# Shaping a minibinder for a UPF0102 protein

The target is UPF0102 protein B0I21_1023 from Sphingobacteriaceae: MAKHLDDGKRGEAMAADFLRSQGYKIVTTNWRDRYCEVDIIAKDGGTLVFVEVKARTSIHYGTPETFVDGRKQALLIRAADTYLALSNHEGEIRFDIVSVYLGQEHQIELIKDAFWSN

The starting design is a helical minibinder of 69 residues: NLIKKIFEVALKKTGSPEKAAELLESSYETVFKLMEENGVPLTPEQKAKIEDGPGLFKRALRRYARAAQ

The predicted pose of the binder on its target:
Amino acid sequence: MAKHLDDGKRGEAMAADFLRSQGYKIVTTNWRDRYCEVDIIAKDGGTLVFVEVKARTSIHYGTPETFVDGRKQALLIRAADTYLALSNHEGEIRFDIVSVYLGQEHQIELIKDAFWSN
Amino acid sequence: NLIKKIFEVALKKTGSPEKAAELLESSYETVFKLMEENGVPLTPEQKAKIEDGPGLFKRALRRYARAAQ
Repeated sequence: MAKHLDDGKRGEAMAADFLRSQGYKIVTTNWRDRYCEVDIIAKDGGTLVFVEVKARTSIHYGTPETFVDGRKQALLIRAADTYLALSNHEGEIRFDIVSVYLGQEHQIELIKDAFWSN
Repeated sequence: NLIKKIFEVALKKTGSPEKAAELLESSYETVFKLMEENGVPLTPEQKAKIEDGPGLFKRALRRYARAAQ
């Protein structure tokens, strides 16, 4: 096993495992279509969830660990819109954030429905 | 809930969930003007979110229309 997997890939793997432990079903990871990217697409019951993974190795005071700025929110909203145009999903959708702290004590935080109202 | 509020304003104007959804799906200008005329203008951020996800907006409107029947 290579220790040199970058923190982003390690964080995404941990996020996927965590989501599975919470009852989510992973649909795909690292979804891309032209200019669209989504870290994890999953199902939480009947809800299709677009997940942004934030991996970090240190704590930076002054910025919430689950913060996703407006530009990133817009990119994720556009990506979800593109994905739905290519799929048959008819149920609810949601945007979640998973924050993974990769320090000595691994911590995972999940924020459901982080920036799009149902 | 922003989209729910938008739907409720249109529902009051049209009297019908189906007509409300139809009105809101006609154009962004219609949505923005309706909200302004009803004293609850949308902020630039709110407008941007709606415009960033046109499919998401349409889906939400249709879901609210079904729920209101």

The target site combines a helical face, running from Gln73 to Ala85, with strand residues Ile93 and Phe95, a loop around Glu92, and a tail from Phe115 to Asn118. The binder meets it with its N-terminus and its fourth and fifth helices. Every structure and outcome here comes from a prediction model, and none has been measured in a binding experiment.

## The binder's N-terminus and fifth helix

What happens when the binder takes Asn1→Asp at its tip and Pro54→Gly at the start of helix 5? The mutant scores below the starting design. Asn1 originally rests against target Ser117 and Pro54 against target Asp81, but the mutant cannot be placed reliably on the target. Either edit could be responsible.

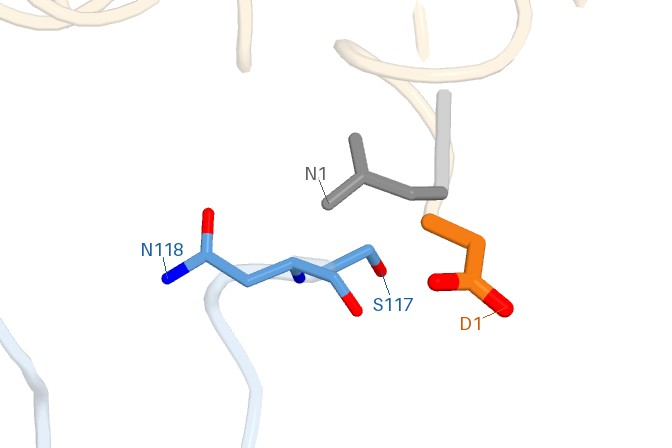
Asn1→Asp is shown with the old side chain in gray, the new one in orange, and target Ser117 and Asn118 in blue. These views use one predicted model apiece and draw its polar contacts as dashes; a bond that most other predictions lack is treated as absent in the text.

How does Arg59→Phe, further along helix 5, fare? It comes out behind in the prediction. The arginine lies against target Leu84 and hydrogen bonds to the backbone of target His89, while phenylalanine leaves the binder's position uncertain. A broad, rigid ring may fit poorly beside this target loop.

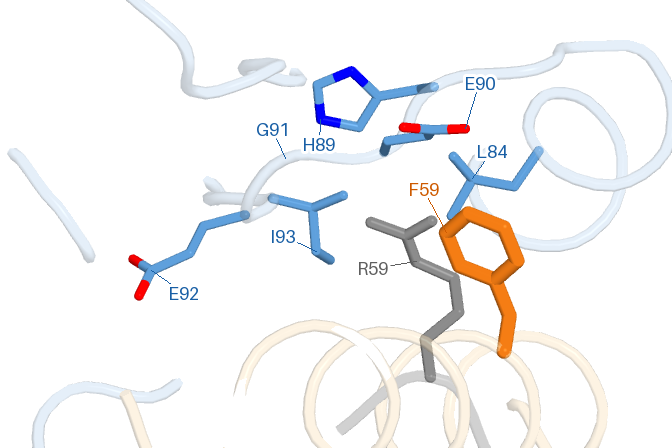
Arg59→Phe is shown beside target Leu84 and the stretch from His89 to Ile93.

What does Leu56→Lys do in the same helix? Predicted binding is greatly reduced. The leucine nestles among target Leu84, Ile93, Phe95 and Trp116, and its backbone hydrogen bonds to target Asp81. No dependable complex emerges with lysine, probably because burying a charge in this hydrophobic patch is costly.

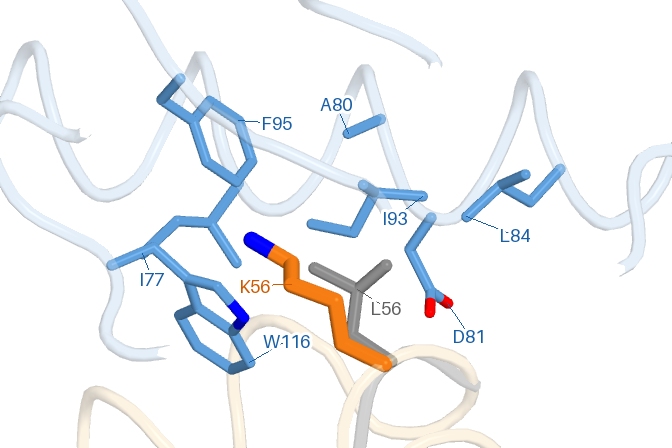
Leu56→Lys is laid onto the earlier pose, among target Leu84, Ile93, Phe95 and Trp116.

What about Asn1→Asp alone? It scores far below the starting design. Asparagine touches target Ser117, whereas the similarly sized aspartate yields no trustworthy arrangement, so negative charge may be unwelcome near the target's tail. The contacts do not explain why the loss is milder alongside Pro54→Gly.

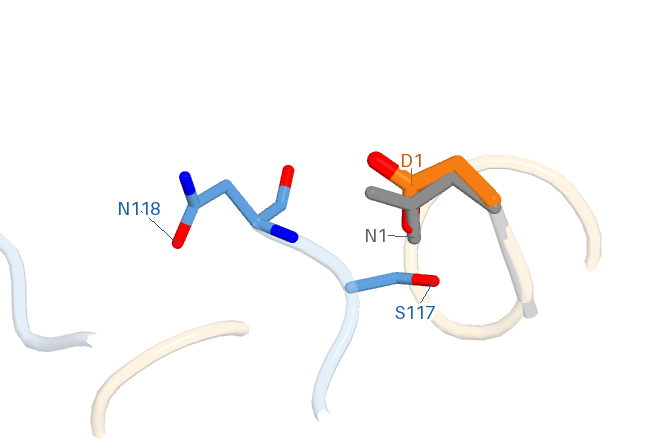
Asn1→Asp is overlaid on the earlier pose, next to target Ser117 and Asn118.

And if Asn1→Asp is paired with Gly53→Phe, in the turn between helices 4 and 5? This mutant also falls far behind. Gly53 only grazes target Ile77 and Asp81, and the mutant has no well-defined placement. A ring could crowd the turn, but Asn1→Asp already causes a large loss by itself.

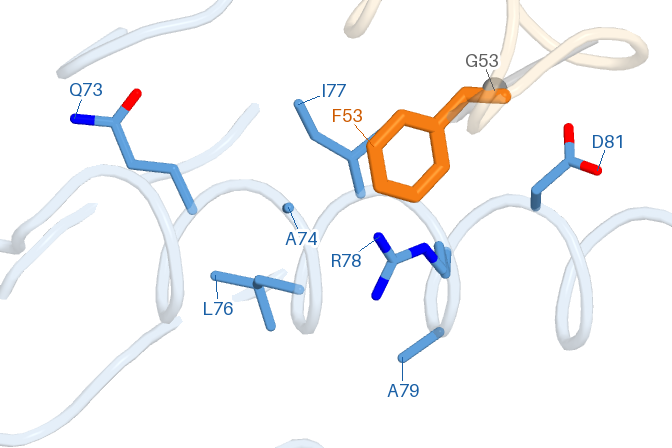
Gly53→Phe is laid onto the earlier pose, facing target Ile77, Arg78 and Asp81.

## Along the target's helix and nearby loops

What follows from Asp52→Ser, at the end of binder helix 4? Predicted binding is improved, making this the best design so far. Aspartate contacts target Ala74, Ile77 and Arg78, forming a salt bridge with the last, while serine keeps only Ala74 and Ile77. Elsewhere, binder Asn1 gains a hydrogen bond to the backbone of target Ser117, and binder Lys49 reaches target Trp116. A smaller, neutral residue may let the binder settle in a way that outweighs the lost bridge.

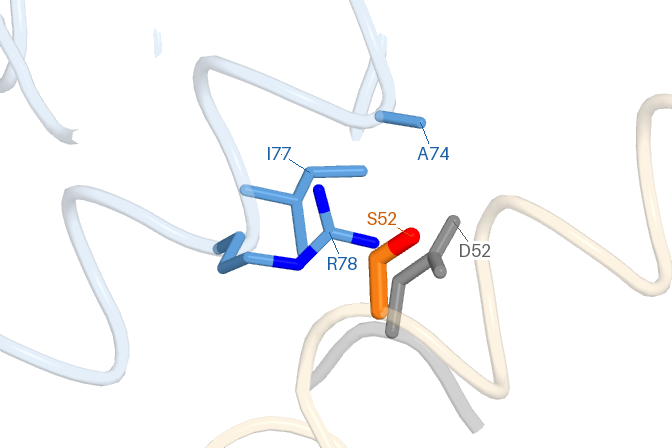
Asp52→Ser is shown with target Ala74, Ile77 and Arg78.

With Ser52 carried forward, how do Arg59→Asn and Arg63→Met affect helix 5? They are predicted to diminish binding sharply. Beforehand, Arg59 hydrogen bonds to the backbone of target His89 and Gly91, and Arg63 leans on target Glu92. Afterwards the docking is unreliable. Removing both positive charges near an acidic loop may be the cause, though the edits cannot be separated.

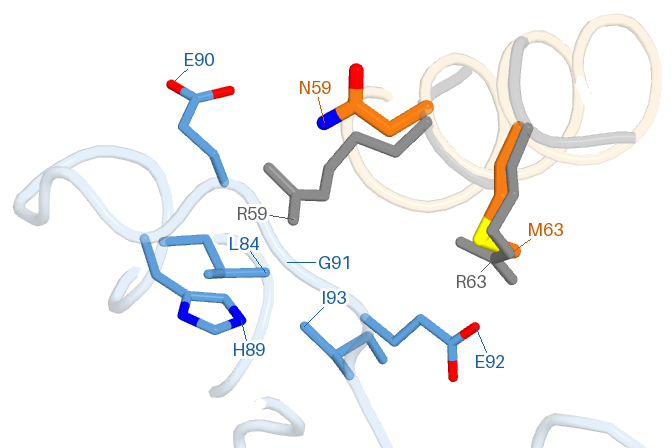
Arg59→Asn and Arg63→Met are overlaid on the earlier pose, near target His89, Gly91 and Glu92.

Where do Asn1→Tyr and Pro54→Val leave the binder? They put it far below the best design so far. Asn1 has been hydrogen bonding to target Ser117, with Pro54 just brushing target Asp81, and the mutant finds no convincing position. Tyrosine may be too bulky, or valine may start the helix less well than proline.

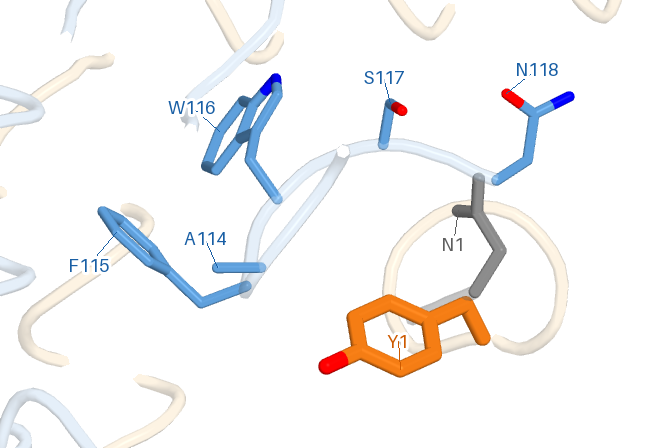
Asn1→Tyr is shown beside the target's tail, from Ala114 to Asn118.

What difference does one methyl group make in the binder edit Ser52→Thr? Predicted binding is reduced, so serine stays. Threonine keeps target Ala74 and Ile77 and adds Arg78. However, binder Asn1 loses its hydrogen bond to target Ser117, and binder Lys49 loses both a hydrogen bond to target Gln73 and its contact with Trp116. As with aspartate, a larger residue reaching Arg78 seems to shift the binder at a cost elsewhere.

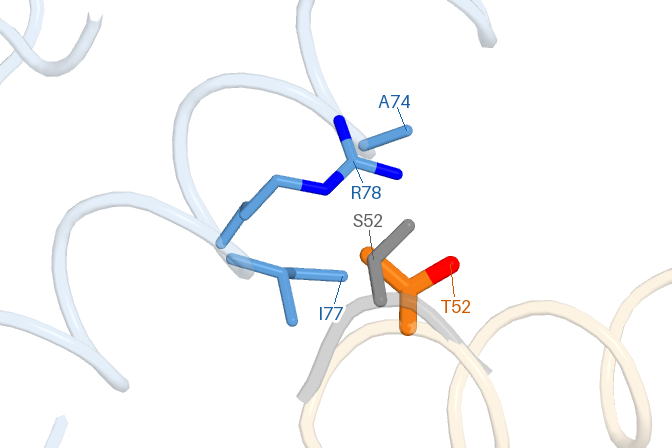
Ser52→Thr is shown against target Ala74, Ile77 and Arg78.

Does exchanging one positive residue for another, with Arg63→Lys in helix 5, matter? The mutant comes out ahead in the prediction and is carried forward. Arginine at this stage merely lies against target Glu92, whereas lysine forms a salt bridge with it. Better charge pairing plausibly makes up for binder Lys49 slipping away from target Trp116.

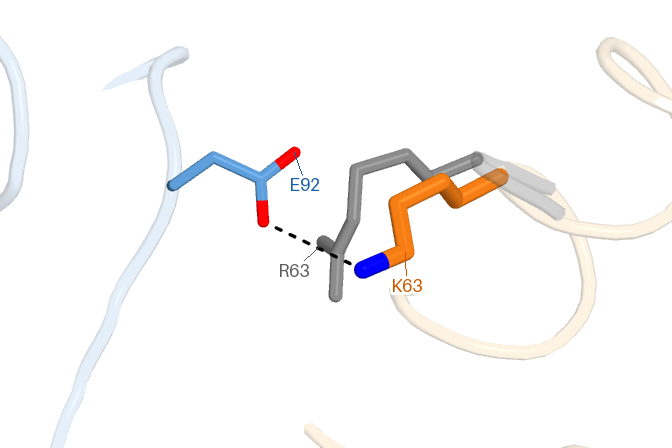
Arg63→Lys is shown opposite target Glu92.

## The target's tail and the rim of the site

What comes of combining Ile3→Phe in helix 1 with Gly55→Lys in helix 5? The pair is predicted to boost binding, and both edits are kept. Phe3 retains isoleucine's contact with target Trp116 and adds Ser117. Lys55 preserves glycine's backbone hydrogen bond to target Asp81, while its side chain lies along Asp81 and Ala85 and forms a salt bridge with Asp81. Binder Lys49 also switches its hydrogen bond from target Gln73 to Asn118. Aromatic packing, charge pairing or both could explain the gain.

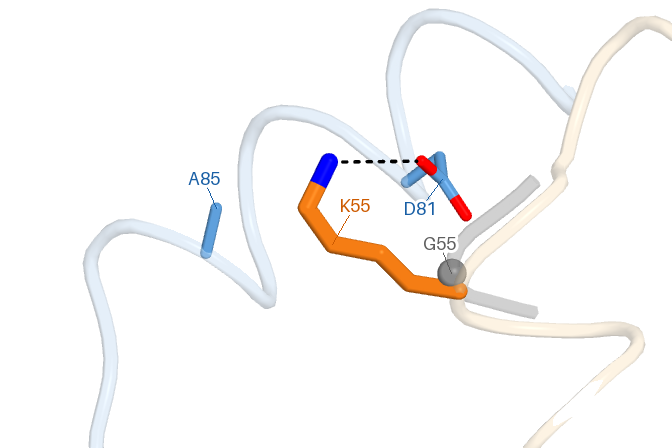
Gly55→Lys is shown with target Asp81 and Ala85.

How does the binder respond to Leu2→Ala in helix 1 and Gln46→Lys in helix 4? It scores below the best design so far. Leu2 shares a backbone-to-backbone hydrogen bond with target Ser117, which alanine hardly reaches. Position 46 only skims target Asn118 either way, and binder Lys49 regains its bond to target Gln73. Leucine may help hold the backbones together, although neither edit is tested alone.

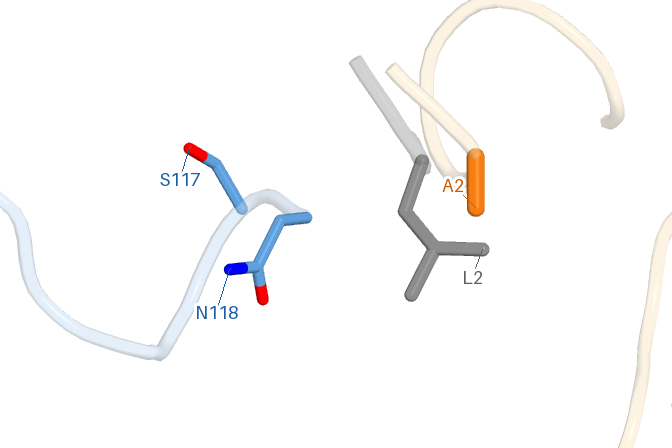
Leu2→Ala is shown near target Ser117 and Asn118.

What is the effect of Ala48→Ile in helix 4 together with Arg59→Val in helix 5? Predicted binding is improved, and this becomes the best design so far. Ala48 has no consistent partner, while Ile48 lightly touches target Ala74. Valine gives up arginine's hydrogen bonds to the backbone of target His89, Glu90 and Gly91, and makes only glancing contact with Leu84, Gly91 and Glu92. Those bonds are evidently dispensable here. Binder Leu56 newly meets target Ala80, hinting at closer seating, but the edited residues' own contacts do not explain the gain.

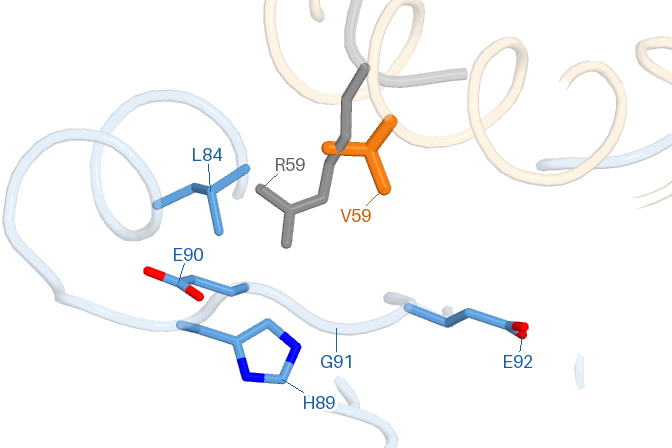
Arg59→Val is shown beside target Leu84 and the loop from His89 to Glu92.

With Ile48 and Val59 in place, what does Leu2→Phe bring to helix 1? It comes out behind in the prediction. Both residues sit against target Ser117 and Asn118 and make the same backbone hydrogen bond with Ser117, so the contacts offer no reason for the difference.

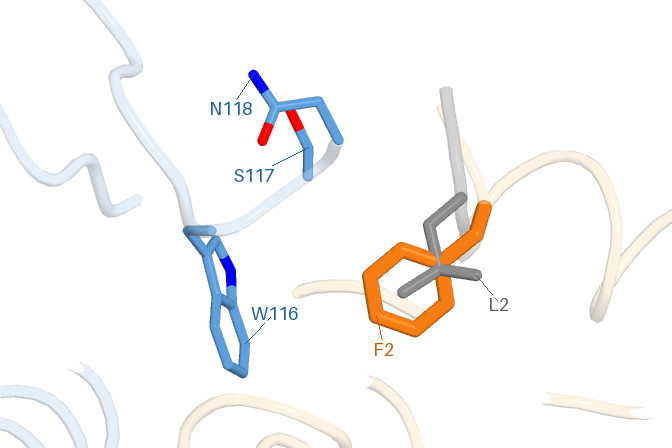
Leu2→Phe is shown with target Trp116, Ser117 and Asn118.

## The binder's turn and the hydrophobic patch

How does Gly53→His play out in the turn before helix 5? Predicted binding drops steeply. Glycine sits just within reach of target Ile77, Asp81 and Trp116, and with histidine the complex becomes uncertain. The turn may lack room for a ring, or need backbone angles that glycine adopts most easily.

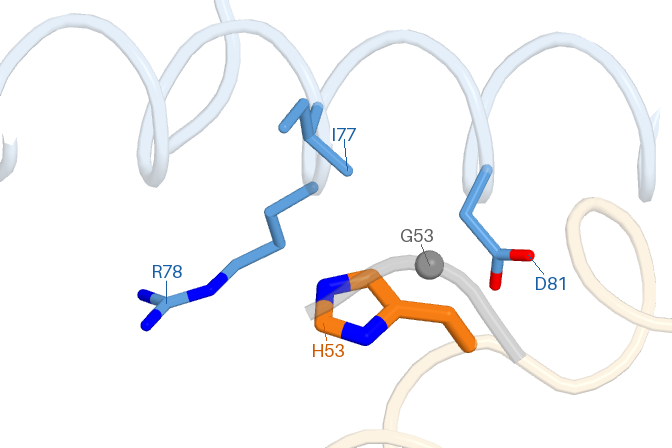
Gly53→His is shown facing target Ile77, Arg78 and Asp81.

What if the binder takes two hydrophobic swaps, Phe3→Trp and Leu56→Ile? The mutant scores far below the best design so far. Trp3 keeps target Trp116 but loses Ser117. Ile56 stays on the target helix, touching Ile77, Ala80, Asp81 and Leu84, but no longer reaches Ile93, Phe95 or Trp116. Binder Leu2 and Lys49 also lose hydrogen bonds to the backbone of the target's tail, while Lys49 picks up target Gln73 and binder Asn1 meets target Trp116. Isoleucine branches closer to the backbone and may fill the patch poorly, though the larger tryptophan could also displace the tail.

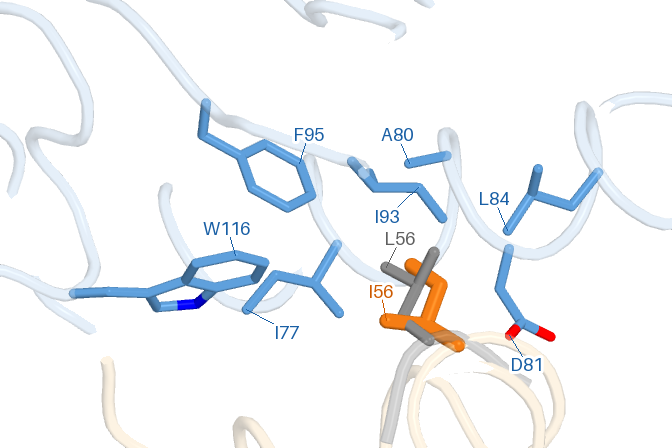
Leu56→Ile is shown among target Ile77, Leu84, Ile93, Phe95 and Trp116.

What does Pro54→Asn do at the head of helix 5? It is predicted to diminish binding greatly. Proline rests on target Asp81, whereas the asparagine mutant cannot be positioned with confidence. Proline's ring may hold the start of the helix in shape, which would also fit the losses in the mutants containing glycine or valine here.

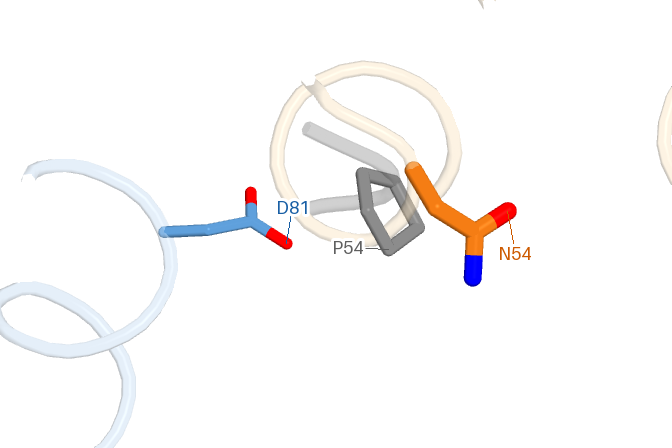
Pro54→Asn is shown next to target Asp81.

How does the binder fare with Gly53→Phe on its own? It comes out far behind in the prediction. Glycine's faint contacts with target Ile77, Asp81 and Trp116 give way to an unresolved placement. Together with the histidine result, this suggests that the turn does not tolerate bulk.

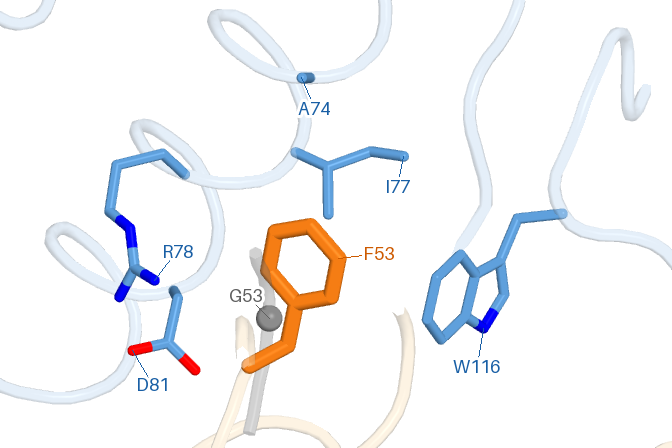
Gly53→Phe is shown near target Ile77, Arg78, Asp81 and Trp116.

## The whole interface

The best design overall carries Ile3→Phe, Ala48→Ile, Asp52→Ser, Gly55→Lys, Arg59→Val and Arg63→Lys. It scores far above the start, and its interface is predicted with confidence.

Its sequence is: NLFKKIFEVALKKTGSPEKAAELLESSYETVFKLMEENGVPLTPEQKIKIESGPKLFKVALRKYARAAQ

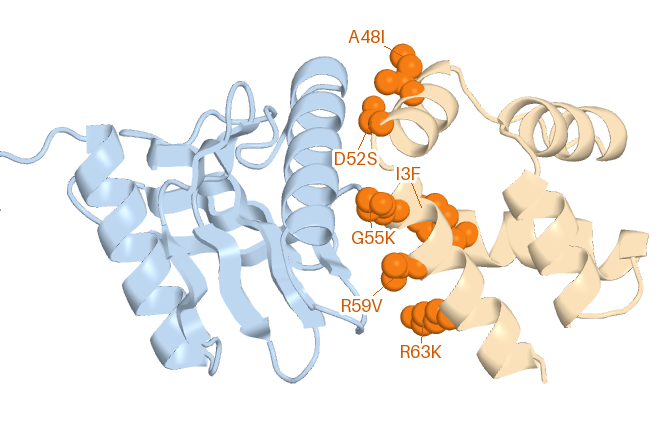
The final complex is shown with the target in pale blue, the binder in pale orange, and side chains that differ from the start as orange spheres.

The predictions favor a binder centered on Leu56, which spans target Ala80, Leu84, Ile93, Phe95 and Trp116 while the backbone at binder positions 55 and 56 hydrogen bonds to target Asp81. Leading into it, they favor a small, neutral Ser52 against target Ala74 and Ile77, followed by Gly53 and Pro54.

At the edges, they favor Lys63 opposite target Glu92, and Asn1, Leu2, Phe3 and Lys49 by the target's tail. Phe3 with Lys55, and Ile48 with Val59, are supported only as pairs. The predictions disfavor lysine at binder position 56, rings at 53, replacing Pro54, aspartate at 1, aspartate or threonine at 52, and phenylalanine at 2 or 59, along with the pairings of Trp3 with Ile56 and Asn59 with Met63.